Reading substitutions in a nanobody designed against ribosomal protein bS20

The starting design is a 126-residue nanobody, and the model cannot place it on its target with any certainty. That target is the small ribosomal subunit protein bS20 from an unclassified Bdellovibrionales bacterium, a sequence rich in lysine and arginine. Every structure and outcome here is computed, so even a convincing effect on binding remains an unmeasured prediction.

Target: MARHKSSVKRAKQTLVKTERNKVKKSLTRNIVKKVRAEISAGSIDKAKELLPMAQSLLAKAAKSSAISKVTASRIVSRLAKHLAK

Starting design: QVQLQESGGGLVMTGGSLRLSCAVSGRTSSIKAFAWFRQAPGKEREFVSGMGSGYGRTYSADSVKDRFTISRDKTKNTVYLQMNSLKPEDTAVYYCAASVDGDIDGIVYPEFYDYWGQGTQVTVSS

Computed backbone of the complex, before any changes:
């Protein structure tokens, strides 16, 4: 068998990074869902309070490559357009 | 411009199976991702399953990942959702969606999609 120790370390590091990205994606998805839910409920002031949190989490996800910067920007822009109605 | 038309919804018993179809027409070469979403009464539209238009890696919500399979037939310009082992909780209007954005990490967000169908009702009775 080839060098198992370095292969195991690389595999373990990949698993840890994958789990952290899953958590970041879940947190980001939940706050965006909350903003969307408040808009749908007509709670525009509450949605405006939550939008900066969604933007911050989307930016953090983009820095860690859990989502691209372009996609994060499009999501924020579309949420903001819904609020400006 | 792209148009999406869902079909194949209906009433099915718990444990049954159903296949939804989404006919894709118009400028289909610009589409880089497809997905199914669903919306039950009083709930937010939620991601069900999605795929890129290229290689066939698929993504599914945890609640359906062992039961639902998204697929595509390029020759028919049709996207499918095979739904097995249906439960009453799967009752919803199902929507087909398409995006010109190829960043699959965004696939779970409704805001990722540029085009939407009108929806097809799926009702699962006990």
């Amino acid at each position: 068998m080839a060098r198992h120790k370095s292969s195991v370390k690389r595999a373990k590091q990949t698993l840890v990074k994958t789990e952290r990205n899953k958590v970041k994606k879940s947190l980001t998805r939940n706050i965006v869902k909350k903003v969307r839910a408040e808009i749908s409920a007509g709670s525009i002031d509450k949605a405006k309070e939550l939008l900066p949190m969604a933007q911050s989490l989307l930016a953090k996800a983009a820095k860690s490559s859990a989502i691209s910067k372009v996609t994060a920007s499009r999501i924020v822009s579309r949420l903001a357009k819904h609020l400006a109605k | 411009q792209v148009q999406l038309q869902e079909s194949g919804g209906g009433l099915v018993m718990t444990g049954g199976s159903l296949r939804l179809s989404c006919a894709v027409s118009g400028r289909t070469s610009s589409i880089k991702a497809f997905a199914w979403f669903r919306q039950a009464p009083g709930k937010e539209r939620e991601f069900v399953s999605g795929m890129g238009s290229g290689y066939g890696r698929t993504y599914s919500a945890d609640s359906v990942k062992d039961r639902f399979t998204i697929s595509r037939d390029k020759t028919k310009n049709t996207v499918y959702l095979q739904m097995n082992s249906l439960k009453p909780e799967d009752t919803a209007v199902y929507y087909c969606a398409a995006s010109v954005d190829g960043d699959i990490d965004g696939i779970v967000y409704p805001e990722f999609y540029d085009y939407w169908g009108q929806g097809t009702q799926v009702t699962v009775s006990s």

Residues are numbered sequentially along each chain, not by an antibody scheme. All substitutions are in the binder, and each mutant is made from and compared with the parent, the best design up to that point.

1. What happens when D101L puts leucine in place of an aspartate in CDR3? Result: The mutant ranks far better and becomes the parent. The starting design offers no reliable contacts to compare, but the nanobody now has a defined position, with L101 resting against the target's V70 and R74. Leucine probably suits this spot because it can cover both the valine and the hydrocarbon stem of the arginine, which a short, charged aspartate does poorly.

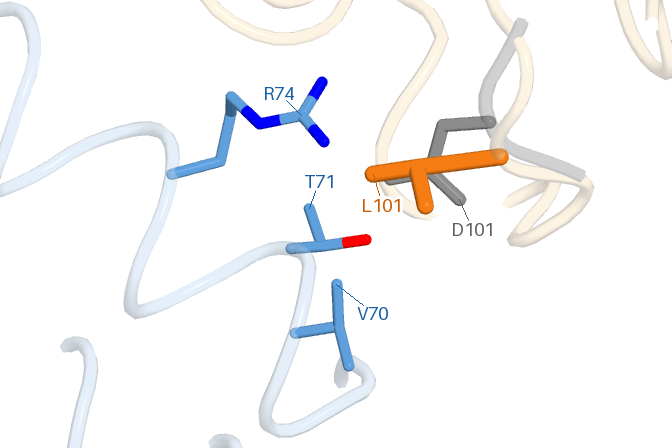
D101L beside target V70, T71 and R74, with the old side chain in gray, the new one in orange and target residues in blue. Only one of the repeated predictions is pictured each time, with dashes for its possible hydrogen bonds; the text goes by what most predictions agree on, which may be fewer bonds.

2. How does G54S+F112V, pairing a CDR2 substitution with one in CDR3, compare? Result: It ranks better, and both substitutions are carried forward. Binder position 54 makes no lasting contact with the target as either glycine or serine. At 112, phenylalanine lies against the target's T71, whereas valine meets its I75. A compact hydrophobic side chain is a plausible partner for isoleucine, but the gain cannot be assigned to either substitution alone.

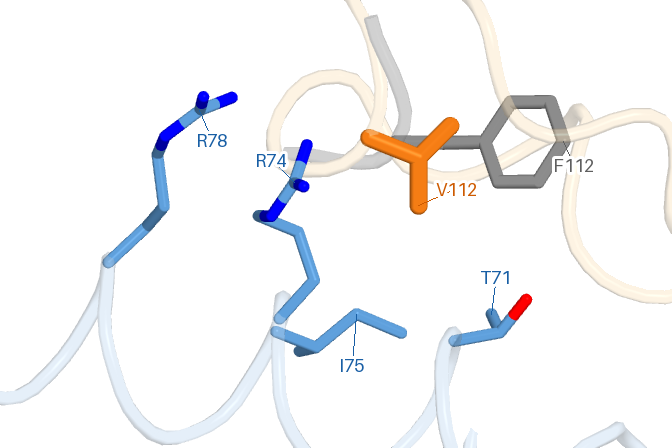
F112V with target T71, R74, I75 and R78.

3. What does Y109Q, in CDR3, do? Result: This mutant ranks far worse, so the parent stays. The binder's Y109 hydrogen-bonds to the backbone of target R29 and lies against R29, V32 and I75. With glutamine there, the model finds no dependable binding position. Glutamine can form hydrogen bonds, but it probably cannot replace the broad ring that covers those side chains.

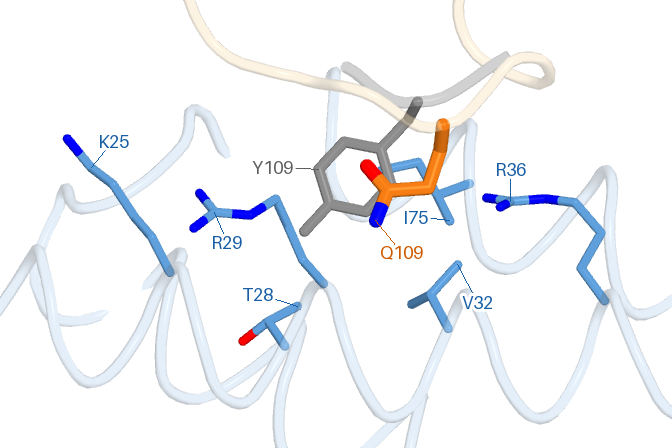
Y109Q laid onto the parent's pose, near target R29, V32 and I75.

4. How does the nanobody respond to V112Y in CDR3? Result: It ranks far worse, and valine is kept. V112 sits against the target's I75, while tyrosine only grazes its T71, R74 and R78. Elsewhere, binder D103 loses its hydrogen bond to the backbone of target S68, and binder D105 and E111 stop resting on target K25 and L79, respectively. The larger ring seems to fit poorly and shift the loop.

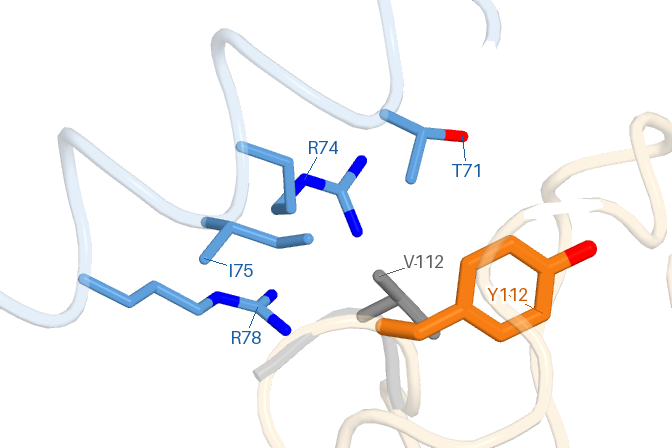
V112Y with target T71, R74, I75 and R78.

5. Where does the CDR3 pair D105W+V112D land? Result: It ranks far worse and is set aside. In the parent, D105 lies against the target's K25 and forms a salt bridge with it, while V112 touches the target's I75. The mutant has no reliable placement. It removes a charge from beside a lysine and adds one beside an isoleucine, and either could be costly.

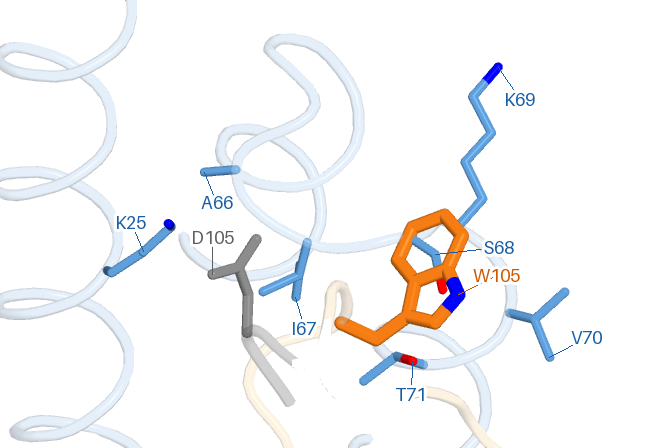
D105W laid onto the parent's pose, near target K25, A66, I67 and S68.

6. What follows from D103N, which swaps a CDR3 acid for its amide? Result: The mutant ranks worse, and aspartate stays. The binder's D103 nestles against target S68 and hydrogen-bonds to its backbone and to target T71. Asparagine holds only a hydrogen bond to S68, and binder D105 no longer rests on target K25. Although similar in size, the amide replaces a hydrogen-bond acceptor with a donor and drops the charge, which may spoil the arrangement.

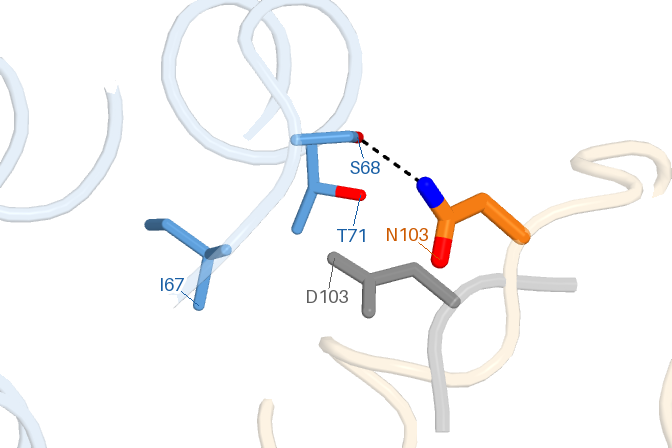
D103N with target I67, S68 and T71.

7. How does L101G+P110E, both in CDR3, fare? Result: The pair ranks far worse, and neither is kept. Glycine gives up leucine's contact with target V70 and hardly reaches target R74. E110 lies against the target's R36, as proline does, and adds a salt bridge to it. Meanwhile, binder D103 loses its bond to the backbone of target S68, and binder D105 leaves target K25 for S68 and T71. The new salt bridge does not rescue this mutant, though the effects of losing leucine and losing the rigid proline cannot be separated.

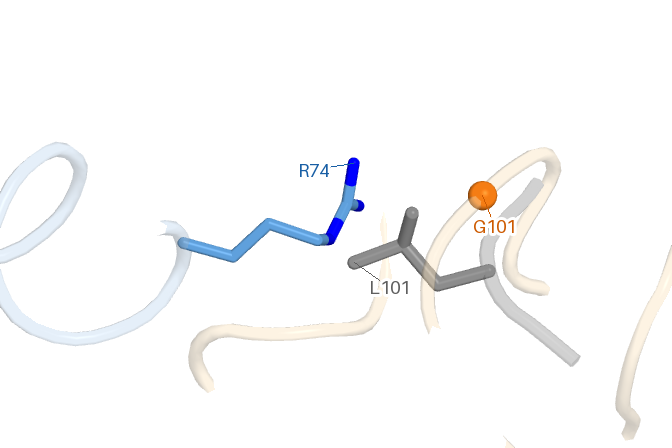
L101G near target R74, with the old binder laid onto the new pose.

8. What is the effect of Y113R in CDR3? Result: Arginine ranks far worse, leaving the parent unchanged. The binder's Y113 hydrogen-bonds through its own backbone to target R78, and the mutant cannot be placed with confidence. Arginine has the same backbone, so that contact does not explain the result. Tyrosine may support the loop's shape, or added positive charge may be unwelcome near so basic a target.

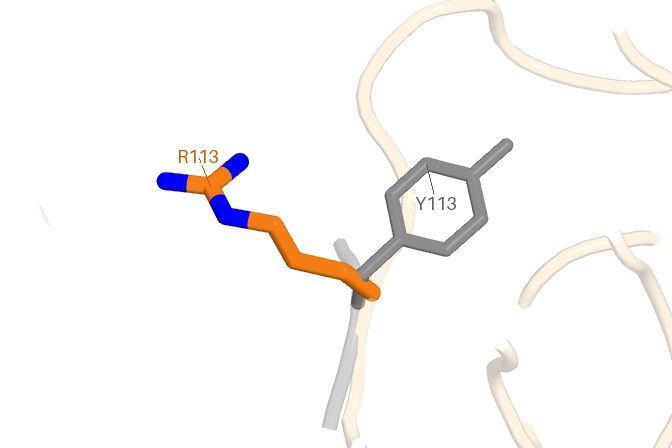
Y113R laid onto the parent's pose, with no target residue close enough to be drawn.

9. What does L101W do at its CDR3 site? Result: It ranks far worse, and leucine remains. Tryptophan touches the same target residues, V70 and R74. However, binder D103 loses its bond to the backbone of target S68, and binder D105 loses both its close contact and its salt bridge with target K25. The bulky ring probably keeps its local partners at the cost of displacing the rest of the loop.

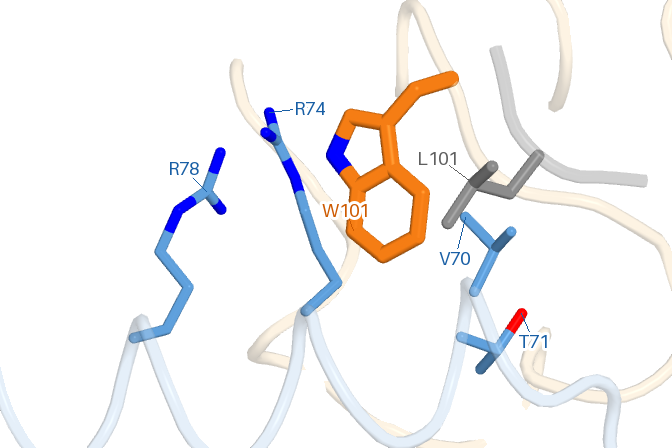
L101W with target V70, T71, R74 and R78.

10. How does D105W perform by itself? Result: Alone, it ranks far worse and is dropped. The parent's D105 forms a salt bridge with target K25, which tryptophan cannot do, and the model no longer settles on a binding position. Lost charge, added bulk or both may be responsible. This substitution is therefore enough to produce an outcome like that of mutant 5, leaving the effect of V112D unknown.

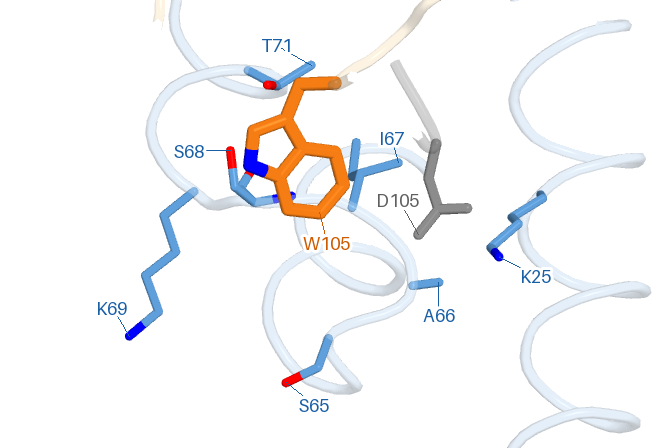
D105W laid onto the parent's pose, near target K25, A66, I67 and S68.

11. What comes of D103T in CDR3? Result: The mutant ranks far worse, so the parent stands. Threonine still touches target S68 and hydrogen-bonds to target T71, but lacks aspartate's bond to the S68 backbone. Binder D105 now bonds to that backbone and to T71, abandoning target K25, and the binder's framework residue E44 comes away from target A37. Together with D103N, this suggests that a carboxylate at 103 holds the loop in register.

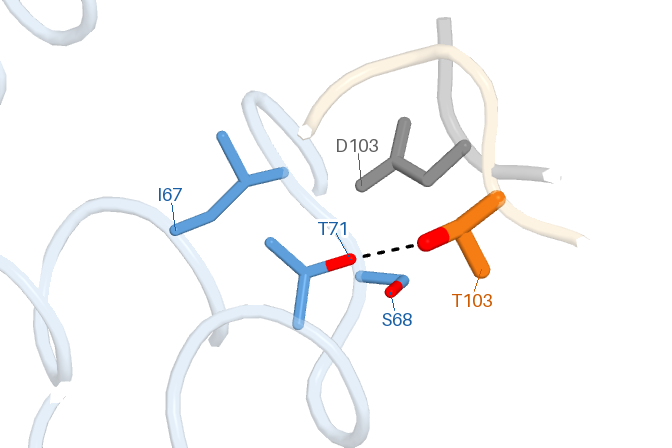
D103T with target I67, S68 and T71.

12. How does Y109S compare with the parent? Result: Serine ranks far worse and is not adopted. The binder's Y109 spans target R29, V32 and I75 and bonds to the R29 backbone, whereas the mutant has no trustworthy placement. Serine retains a hydroxyl, but is presumably too short to reach that backbone or fill the ring's space.

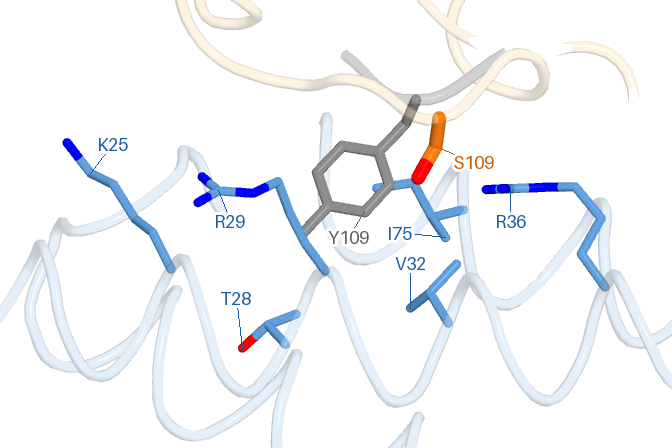
Y109S laid onto the parent's pose, near target R29, V32 and I75.

13. What happens with L101S+E111Y, both in CDR3? Result: This combination ranks far worse, and the parent is retained. L101 covers the target's V70 and R74. E111 forms a salt bridge with target R36, lies along target I75, R78 and L79, and bonds to R78 through its own backbone. The mutant's position is uncertain. Losing either the hydrophobic contact or the charge pair could account for that.

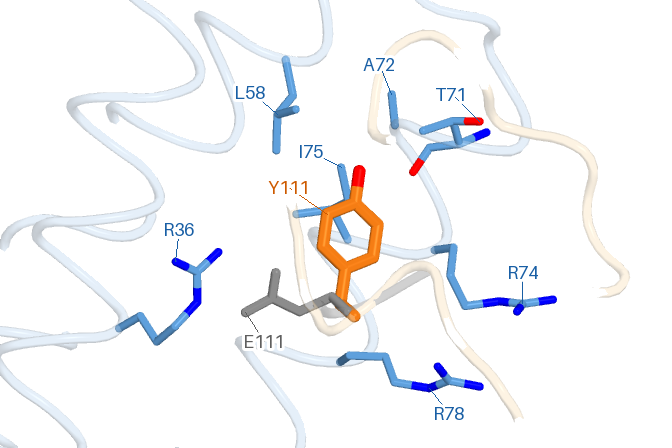
E111Y laid onto the parent's pose, near target R36, I75 and R78.

14. What does adding a small CDR3 side chain with G106S do? Result: It ranks far worse, and glycine stays. The binder's G106 only brushes target T71, while serine makes fuller contact with it, so the contacts do not explain the drop. The loop may need a backbone conformation that glycine adopts more easily.

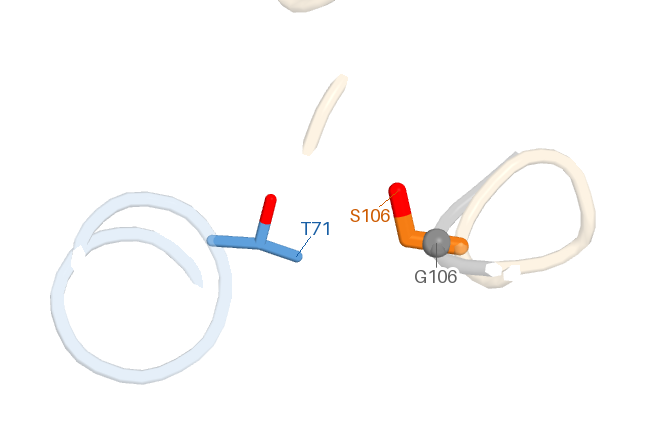
G106S beside target T71.

15. How does G52L, in CDR2, fare? Result: The mutant ranks better and becomes the parent. Neither glycine nor leucine at binder position 52 touches the target consistently, so no direct contact accounts for the gain. Leucine might fill space within the nanobody and steady its binding loops.

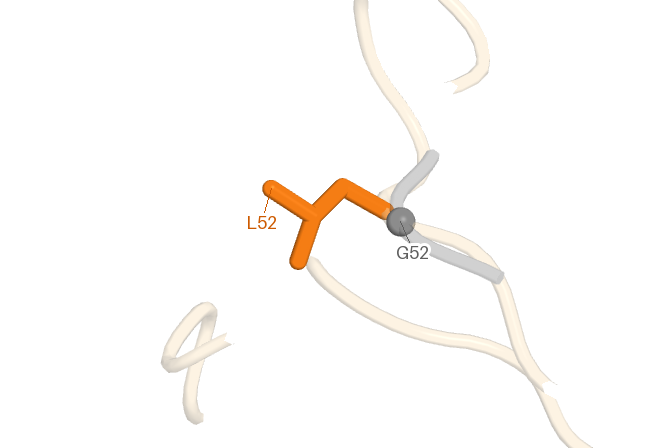
G52L, with no target residue close enough to be drawn.

16. What follows from exchanging aromatic rings with Y109W? Result: Tryptophan ranks far worse, and tyrosine is kept. W109 still lies against target R29, V32 and I75 and also reaches T28, but the hydrogen bond to the R29 backbone is gone. Binder D103, D105 and V108 also lose their close contacts with target T71, K25 and R29, respectively. The site appears to need tyrosine's particular size and hydroxyl placement.

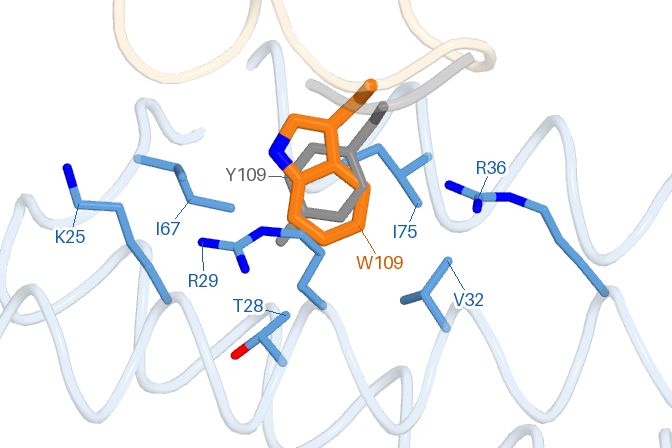
Y109W with target T28, R29, V32 and I75.

17. Where does Y59S+Y109A, in CDR2 and CDR3 respectively, land? Result: It ranks far worse and is discarded. The binder's Y59 has no regular target partner, while Y109 contacts target R29, V32 and I75. The model cannot position the mutant reliably. Given the other substitutions at 109, losing that ring is the likelier cause, although Y59S may contribute.

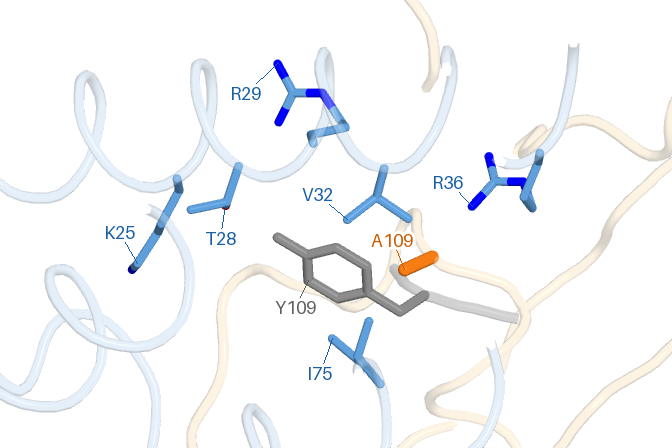
Y109A with target R29, V32 and I75.

The best design overall is mutant 15, which carries G52L+G54S+D101L+F112V. It ranks far better than the start, and its interface is predicted with confidence.

Final design: QVQLQESGGGLVMTGGSLRLSCAVSGRTSSIKAFAWFRQAPGKEREFVSGMLSSYGRTYSADSVKDRFTISRDKTKNTVYLQMNSLKPEDTAVYYCAASVLGDIDGIVYPEVYDYWGQGTQVTVSS

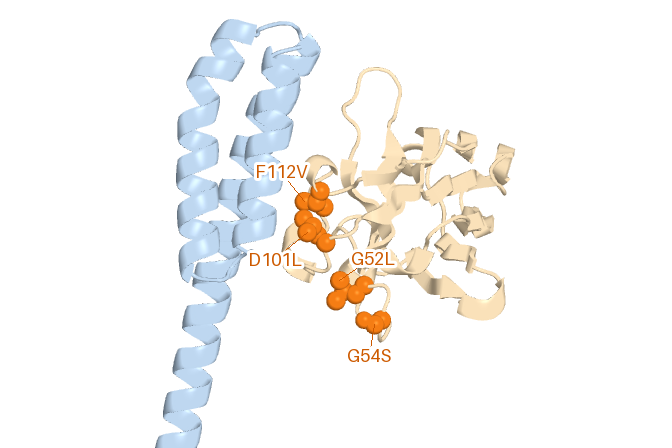
The whole final complex, with the target in pale blue, the binder in pale orange and side chains that differ from the start as orange spheres.

For this target, the predictions favor a CDR3 that combines well-fitted hydrophobic side chains with precisely placed acids. Binder position 101 suits leucine, against target V70 and R74. Position 109 calls for tyrosine, covering target R29, V32 and I75 while bonding to the R29 backbone, and valine at 112 is preferred to tyrosine beside I75. Aspartate is favored at 103, for hydrogen bonds to target S68 and T71, and at 105, for the salt bridge to target K25.

The rest of the modelled interface rests on contacts not tested in isolation. Binder E111 pairs with target R36, and binder D114 with target R74 and R78. Binder V108, P110 and E44 meet target R29, R36 and A37, respectively. For reasons the contacts leave open, the predictions also favor leucine at binder position 52, glycine at 106 and tyrosine at 113.

They argue against tryptophan at 101, 105 or 109, smaller side chains at 109, neutral replacements for D103 and arginine at 113. An added contact or salt bridge is no guarantee of better predicted binding, especially when the loop loses its hold on the target's K25 and S68.